# Reading an interface: a minibinder for an isochorismatase-family protein

We start with a helical minibinder of 63 residues, set against a protein of the isochorismatase/nicotinamidase family.

Target sequence: MEFDPDTTAVVVVDMQNGFCHQEGSLYAPASEDAIDPCVELIDRAGEMGASVVYTRDVHTDEQFEDAHYYDEFDRWGEHVLEGTWDAELVAKLKSRDADLIVEKHTYDAFHETQLDGWLTAHGIDDLLICGTLANVCVLHTAGSAGLRDYRPLLVEDAVGYLEEDHREYALEHADWLFGEVMDRESIAFA

Starting binder: MVEYFELDLKYSRNFDEDDFEYYKKNFKTEEEKELMEKLEIVFEEFKDSSNEELVKELLEVLQ

Backbone model:
């Protein structure tokens, strides 16, 4: 499938030390395996003039003190606290220039962020979505994009996950309802 | 910045030139720059060695 670089963004979701490296708070080996595939997409997008967006999930101790029902840390334990190594993007991403870095506090990179406004201002229609976790922030961001009339495409060989069946569900669900699923080899910029 | 460099050395599965270049650009204080001069010598000497040996030698500079 060919993508116009002027209307396409690669969105790299939450590739952070906490998820991608041993001793990270929510380390997933499959998220670490996704680093090189994500880097390949970032580099290819940059060479072809497509936009590159990173997202990072960031929390504070105070964020859930007044929560009525939902407390992220009850679900996952403490993770990606502001000002820690855990919250930093992996160095391989930080060694490259992104066109936008979005800080988010939920599973959805659009929720209460500048992402929608930035994508609209730059005339973006197509989102090539990679990163971690496939069935959590990746899937929720893809669903939110689809509801906003972007075309989300999950890059199936550039996603992290805790369990293979979580990945399979996320890919099947997105392919059914939100957009498309492709491997990196099937993506071409033209 | 040195603390994060040490953590990446210990916990990343494949510390390579991309990782090193990030820290090279971001060591900013006089002490960090002096340390980076030593780290660069070691990185160049061991970059073609096993990742385990490279990481070991870089960690020794930090001690």
């Amino acid at each position: 499938m060919e993508f116009d670089p002027d209307t396409t963004a690669v969105v790299v979701v939450d590739m952070q030390n906490g998820f991608c490296h041993q001793e990270g708070s929510l380390y997933a080996p499959a998220s670490e395996d996704a680093i090189d595939p994500c880097v390949e997409l970032i580099d290819r997008a940059g060479e072809m003039g497509a936009s590159v967006v990173y997202t990072r999930d960031v929390h504070t101790d105070e964020q859930f003190e007044d929560a009525h029902y939902y407390d992220e840390f009850d679900r996952w334990g403490e993770h990606v606290l502001e000002g820690t190594w855990d919250a930093e993007l992996v160095a391989k991403l930080k060694s490259r220039d992104a066109d936008l870095i979005v800080e988010k506090h939920t599973y959805d990179a659009f929720h209460e962020t500048q992402l929608d406004g930035w994508l609209t201002a730059h005339g973006i229609d197509d989102l090539l979505i990679c990163g971690t976790l496939a069935n959590v922030c990746v899937l929720h961001t893809a669903g939110s994009a689809g509801l906003r009339d972007y075309r989300p495409l999950l890059v199936e060989d550039a996603v992290g996950y805790l369990e293979e069946d979580h990945r399979e569900y996320a890919l099947e669900h997105a392919d059914w309802l939100f957009g498309e699923v492709m491997d990196r080899e099937s993506i071409a910029f033209a | 910045m040195v603390e994060y460099f040490e953590l990446d050395l210990k916990y990343s599965r494949n510390f390579d030139e991309d990782d090193f270049e990030y820290y090279k650009k971001n060591f900013k204080t006089e002490e960090e720059k002096e340390l980076m001069e030593k780290l660069e010598i070691v990185f160049e000497e061991f970059k073609d060695s096993s990742n385990e040996e490279l990481v070991k030698e870089l960690l020794e500079v930090l001690q």

The binder meets the target with its first two helices and the loop between them. On the first helix, Tyr4, Leu7, Asp8 and Tyr11 gather around the target's Trp85. From the loop, Arg13 reaches the target's Glu32 and Asp33, while Asn14 and Asp16 engage the target's Lys92. The second helix lays Asp18, Asp19 and Tyr22 along the target stretch from Ala91 to Arg96.

All structures here are computed, and so is every verdict on whether binding rises, falls or holds; nothing is measured. Each round makes one or two swaps in the reference, meaning the best design so far, and compares the variant with it.

## Round 1: p.Asp18Arg

Binder Asp18, on the second helix, forms a salt bridge with target Arg96. Put simply, p.Asp18Arg is predicted to leave the binder sticking about as tightly as before.

Arginine lies against the target's Ser95 and Arg96 and finds a new salt bridge with its Asp43. That gain may offset the cost of placing two positive charges close together. The starting design remains the reference.

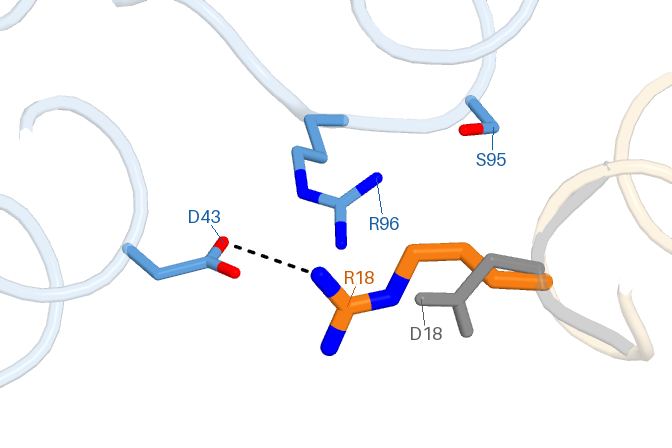
The p.Asp18Arg swap near target Asp43, Ser95 and Arg96, with the old binder laid onto the new pose; the old side chain is gray, the new one orange and target residues blue. Each close-up shows one of several predicted models, with close polar atoms joined by dashes; the discussion ignores those that don't recur across predictions.

## Round 2: p.Arg13Lys and p.Asn51Lys

Binder Arg13, in the loop, forms salt bridges with target Glu32 and Asp33, and its backbone hydrogen-bonds to Glu32. Binder Asn51, on the fourth helix, has no lasting target contact. With p.Arg13Lys and p.Asn51Lys together, the direction of predicted binding is steeply downward.

No reliable bound arrangement emerges. Lysine keeps the charge but lacks arginine's broad, forked end, which may matter for holding two acids. With two swaps, however, we cannot assign the loss, and neither is kept.

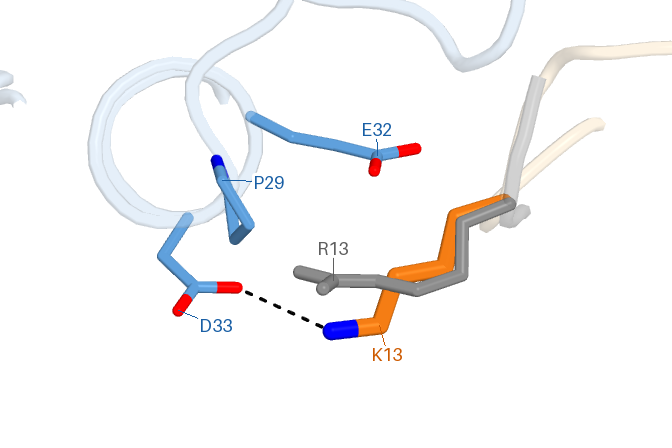
The p.Arg13Lys swap beside target Pro29, Glu32 and Asp33.

## Round 3: p.Lys25Leu

Binder Lys25, on the second helix, only grazes target Ser95. In the p.Lys25Leu variant, the predicted interaction is greatly weakened.

The binder can no longer be placed with confidence, which so faint a contact does not explain. Perhaps a greasy side chain here unsettles the binder itself. Lys25 stays.

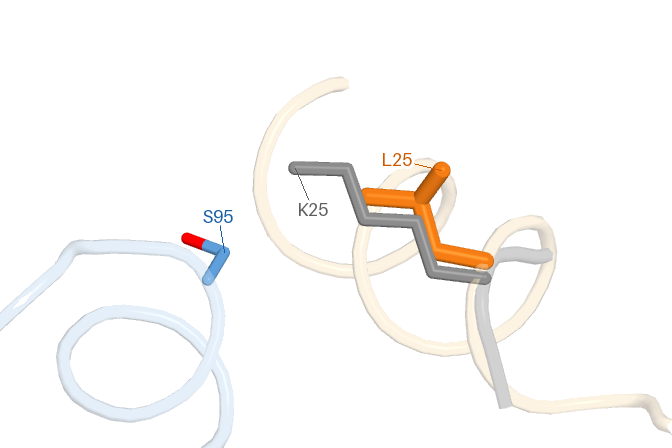
The p.Lys25Leu swap next to target Ser95.

## Round 4: p.Arg13His

We return to binder Arg13 and its salt bridges with target Glu32 and Asp33. The swap p.Arg13His is worth a look, because it impairs predicted binding.

Histidine loses both bridges and merely brushes target Lys92. Shorter and mostly uncharged, it probably cannot serve this acidic patch. Elsewhere, binder Asp8 gains a salt bridge with target Lys94, while binder Asp18 loses its own with target Arg96. We keep arginine.

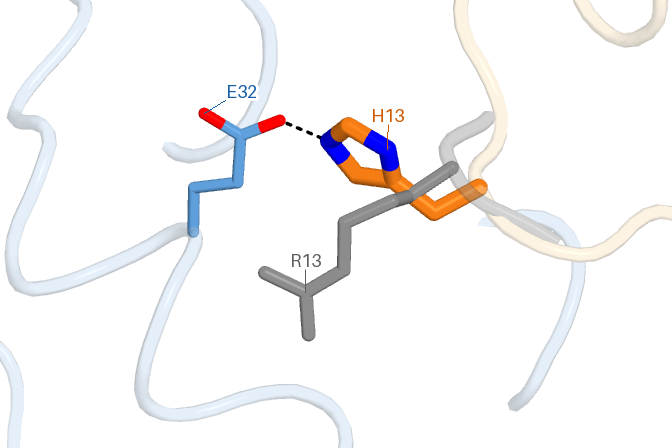
The p.Arg13His swap near target Glu32, with the old binder laid onto the new pose.

## Round 5: p.Asp8Glu

Binder Asp8, on the first helix, hydrogen-bonds to target Trp85. The modelled grip of the p.Asp8Glu variant loosens sharply.

There is no trustworthy complex to inspect. Glutamate has the same charge and one more carbon, so the likely difficulty is fit: the longer chain may misplace its carboxylate beside the tryptophan. The swap is dropped.

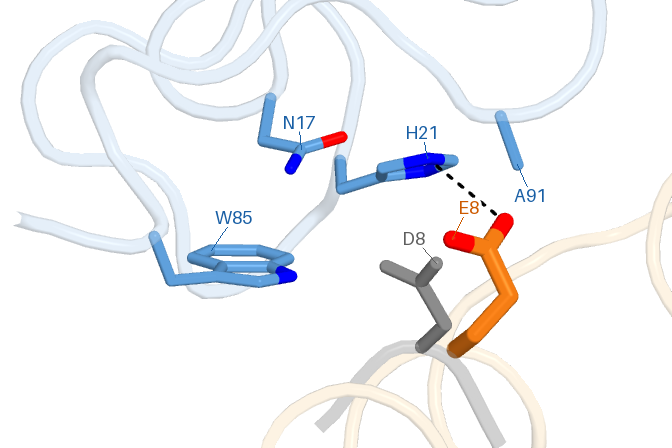
The p.Asp8Glu swap among target Asn17, His21, Trp85 and Ala91.

## Round 6: p.Asp8Met

The same binder aspartate, hydrogen-bonded to target Trp85, now becomes methionine. Carrying p.Asp8Met, the binder is predicted to interact far more weakly than the reference does.

Again its placement is uncertain. Methionine is both longer than aspartate and a poor hydrogen-bond partner. Together with glutamate, it suggests that this position needs a short polar side chain. Asp8 stays.

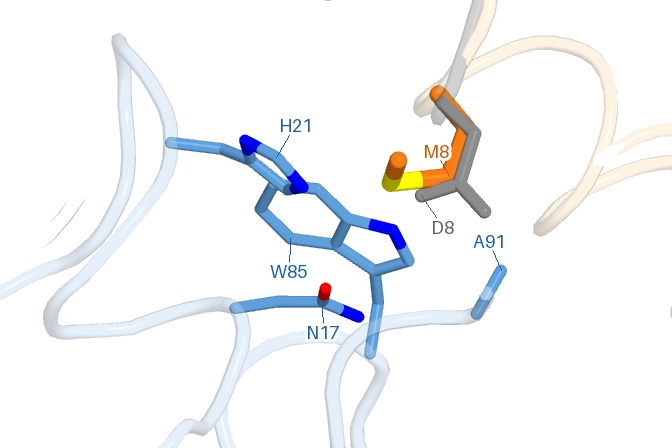
The p.Asp8Met swap among target Asn17, His21, Trp85 and Ala91, with the variant laid onto the earlier pose.

## Round 7: p.Asp16Gln

Binder Asp16, in the loop, forms a salt bridge with target Lys92. Put simply, p.Asp16Gln leaves the binder's expected hold much as it was.

Glutamine rests against Lys92 without the charge pairing, and binder Asp18 gains a backbone hydrogen bond to target Ser95. The lost bridge may be dispensable because binder Asp19 also pairs with that lysine. The reference is unchanged.

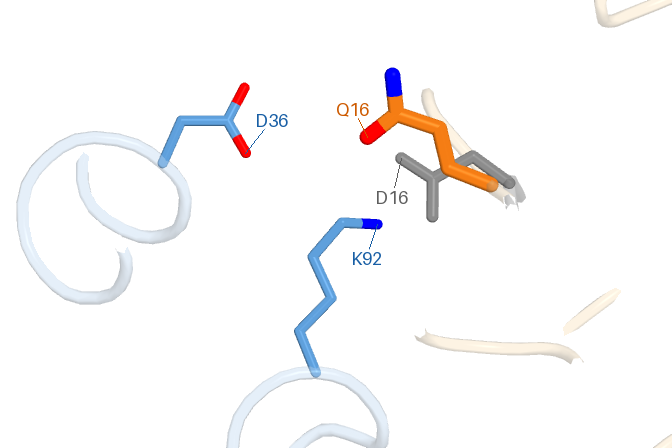
The p.Asp16Gln swap near target Asp36 and Lys92.

## Round 8: p.Arg13Glu and p.Lys25Pro

Binder Arg13 pairs with target Glu32 and Asp33, and binder Lys25 skims target Ser95. For p.Arg13Glu with p.Lys25Pro, predicted binding heads steeply downward.

No dependable docked structure results. Glutamate would face two like charges, and proline tends to break a helix. Either could be enough, and we keep neither.

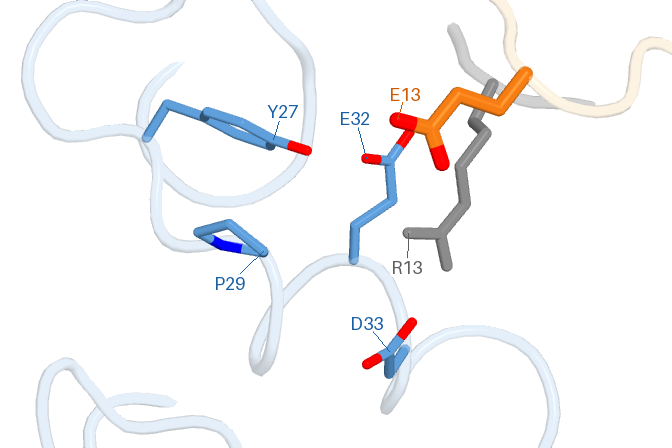
The p.Arg13Glu swap near target Tyr27, Pro29, Glu32 and Asp33, with the variant laid onto the earlier pose.

## Round 9: p.Arg13Lys and p.Asp19Trp

Binder Arg13 bridges to the target's acidic pair. Binder Asp19, on the second helix, contacts target Ala91 and forms a salt bridge with target Lys92. In the variant with p.Arg13Lys and p.Asp19Trp, the computed interaction is severely weakened.

The binding position is left in doubt. Tryptophan removes a charge and adds bulk, either of which could hurt, but lysine at position 13 has not appeared alone, so the effects cannot be separated. Both swaps are discarded.

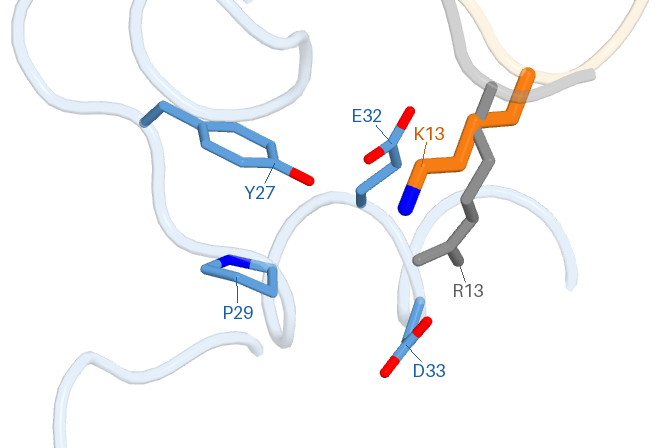
The p.Arg13Lys swap near target Tyr27, Pro29, Glu32 and Asp33, with the variant laid onto the earlier pose.

## Round 10: p.Leu7Lys and p.Ser12Gly

Binder Leu7 leans on target Trp85, and binder Ser12, in the loop, touches target His21. The pair p.Leu7Lys and p.Ser12Gly deserves a look, because it badly impairs predicted binding.

The complex cannot be modelled convincingly. Lysine brings charge to a hydrophobic contact, and glycine may make the loop floppier. We cannot tell which matters more, and the reference stands.

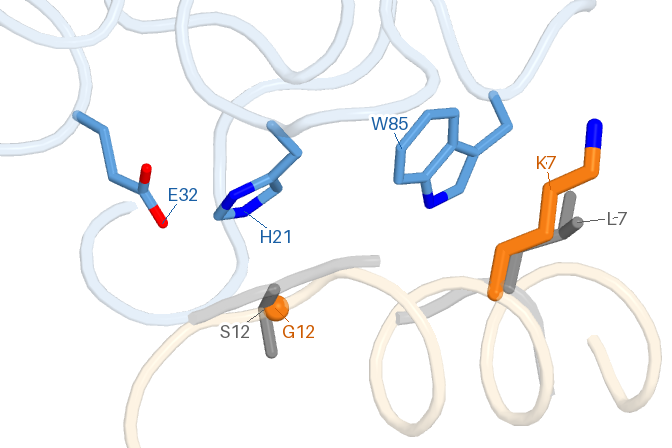
The p.Leu7Lys and p.Ser12Gly swaps with target His21, Glu32 and Trp85.

## Round 11: p.Ser12Thr

Binder Ser12, resting against target His21, now changes alone. The predicted grip of the p.Ser12Thr variant tightens.

Threonine nestles against target Ala91 and Lys92, and its extra methyl group plausibly fills space that serine leaves open. Binder Asp18 loses its bridge to target Arg96. Binder Asp8 gains one to target Lys94, but it also did so in rounds 1 and 4, so that alone is an unlikely explanation. This variant becomes the reference.

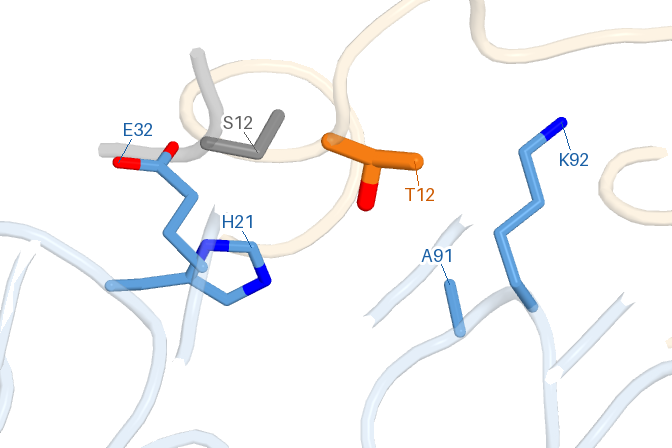
The p.Ser12Thr swap among target His21, Glu32, Ala91 and Lys92.

## Round 12: p.Asp18Thr

In the new reference, binder Asp18 makes only glancing contact with target Ser95 and Arg96. Carrying p.Asp18Thr, the binder forms a stronger predicted interaction than the reference.

Threonine settles against Ser95. The aspartate's charge was apparently doing little, consistent with the tolerance of arginine in round 1, and a compact neutral side chain may fit more closely. The reference now carries both threonines.

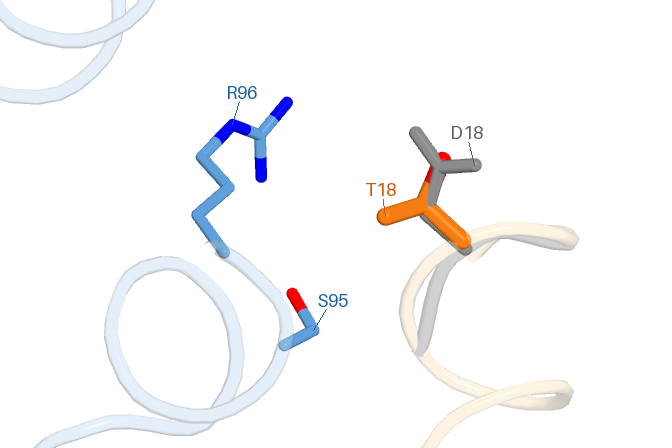
The p.Asp18Thr swap beside target Ser95 and Arg96.

## Round 13: p.Asp19Gln

Binder Asp19 now has a salt bridge with target Lys92 and a hydrogen bond to target Ser95. Put simply, p.Asp19Gln is expected to make the binder stick far less tightly.

No credible bound structure is found. Glutamine can hydrogen-bond but has no charge, so the lost salt bridge is the likely cause. Recall that the same swap was tolerated at position 16: two acids sharing one lysine need not matter equally. The swap is dropped.

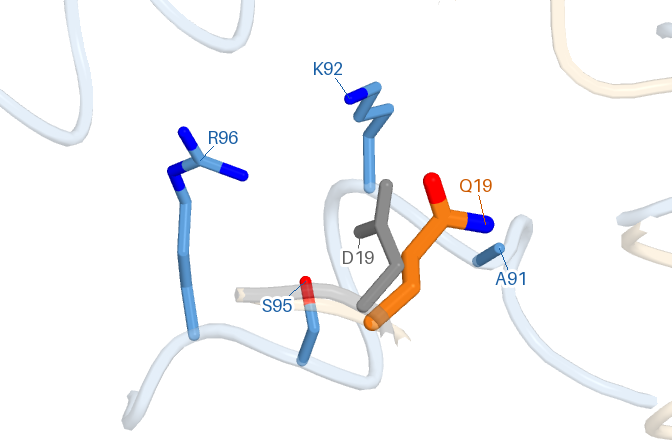
The p.Asp19Gln swap near target Ala91, Lys92, Ser95 and Arg96, with the variant laid onto the earlier pose.

## Round 14: p.Phe15Ile

Binder Phe15, in the loop, has only a faint contact with target Lys92. For p.Phe15Ile, the direction of computed binding is sharply downward.

The binder's placement becomes unreliable, and target contacts do not account for it. The ring may brace the loop from within, positioning the neighbours that do reach the target. Phe15 stays.

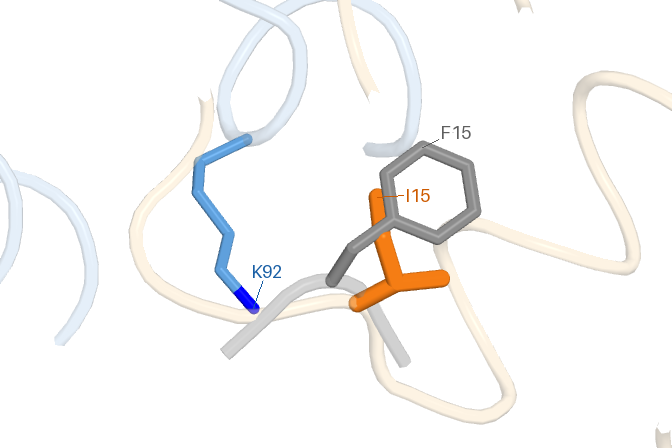
The p.Phe15Ile swap near target Lys92.

## Round 15: p.Asp16Tyr

Binder Asp16 still pairs with target Lys92. In the p.Asp16Tyr variant, the modelled interaction is much weakened.

We get no dependable picture of the complex. Since neutral glutamine was tolerated, albeit in the starting design, lost charge is probably not the whole story. The bulky ring may crowd the site or distort the loop. We keep aspartate.

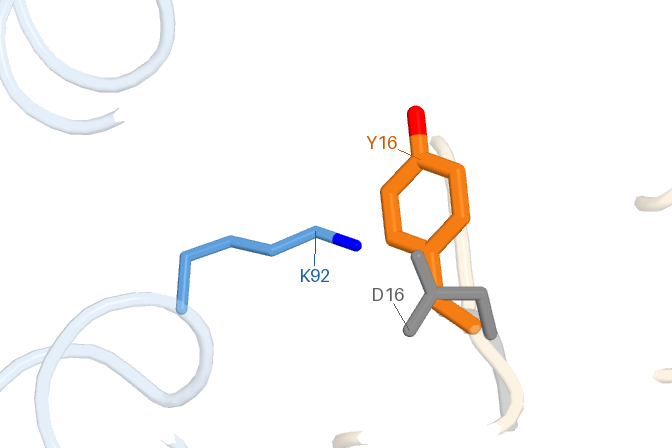
The p.Asp16Tyr swap near target Lys92, with the variant laid onto the earlier pose.

## Round 16: p.Asp19Arg

We come back to binder Asp19, which engages target Lys92 and Ser95. The swap p.Asp19Arg is worth a look, because it greatly impairs predicted binding.

No convincing docked arrangement appears. Arginine removes the acid and would bring positive charge toward the target's Lys92 and Arg96, probably replacing attraction with repulsion. The reference stands.

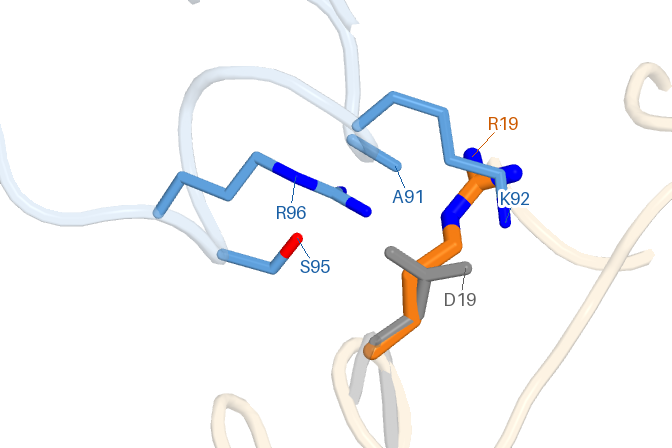
The p.Asp19Arg swap near target Ala91, Lys92, Ser95 and Arg96, with the variant laid onto the earlier pose.

## Round 17: p.Leu7Met and p.Asp19Glu

Binder Leu7 lies against target Trp85, while binder Asp19 holds target Lys92 and Ser95. With p.Leu7Met and p.Asp19Glu, the predicted grip tightens.

Methionine keeps the contact with Trp85. Glutamate keeps aspartate's partners, touches target Ala91 and adds a salt bridge to target Arg96. Its longer reach is an attractive explanation, but neither swap was tried alone, so the credit belongs to the pair. Both enter the reference.

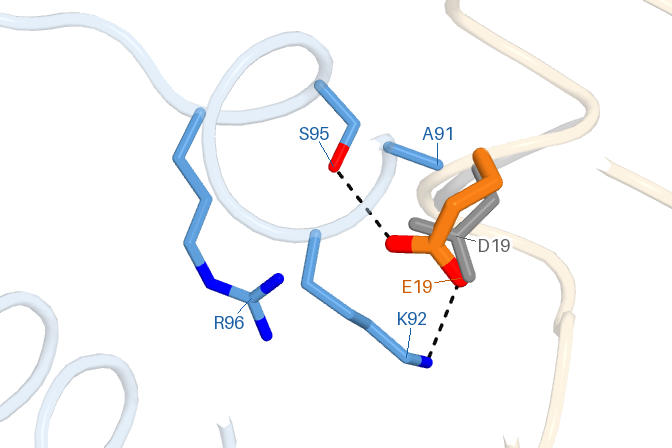
The p.Asp19Glu swap with target Ala91, Lys92, Ser95 and Arg96.

## Round 18: p.Glu19Gly

Binder Glu19 bridges the target's Lys92 and Arg96 and hydrogen-bonds to its Ser95. Carrying p.Glu19Gly, the binder has a far weaker predicted interaction than the reference.

Glycine makes no lasting target contact, and the binder sits differently on the target. This suggests that the acid helps fix its orientation, though glycine may also destabilise the helix. Glu19 stays.

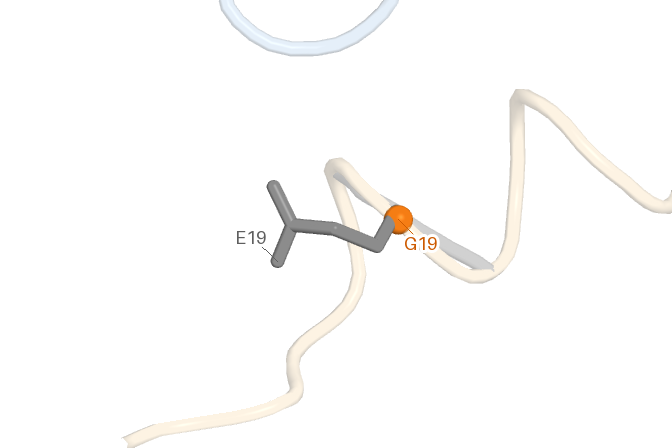
The p.Glu19Gly swap, with the old binder laid onto the new pose and no target residue close enough to draw.

## The resulting design

The best design is the round 17 variant, carrying p.Leu7Met, p.Ser12Thr, p.Asp18Thr and p.Asp19Glu. Its interface is modelled with confidence, and its predicted binding is far better than that of the start.

Final binder: MVEYFEMDLKYTRNFDETEFEYYKKNFKTEEEKELMEKLEIVFEEFKDSSNEELVKELLEVLQ

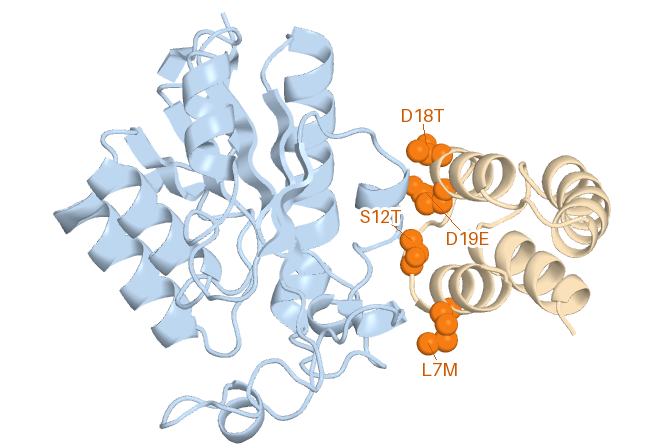
The whole final complex, with the target pale blue, the binder pale orange and the side chains that differ from the start as orange spheres.

## What this target wants

Around the target's Trp85, the predictions favor a hydrophobic side chain at binder position 7 and a short aspartate at position 8, where both longer replacements fare badly. Binder Tyr4 and Tyr11 complete this patch, although neither was varied.

At the target's Glu32 and Asp33, they favor arginine at binder position 13. Histidine is predicted to bind less well, while lysine and glutamate appear only in paired swaps, all unfavorable.

Along the target's Ala91 to Arg96, they favor an acid at binder position 19, with glutamate reaching both Lys92 and Arg96, and compact threonines at positions 12 and 18. Binder position 16 accepts aspartate or glutamine. Binder Asn14, Tyr22 and Tyr23 also contact this stretch but remain untested.

The predictions argue against neutralising, reversing or removing the charge at binder position 19, and against an aromatic ring at position 16. They also favor leaving binder Phe15 and Lys25 alone: a residue can have very little contact with the target and still be costly to replace.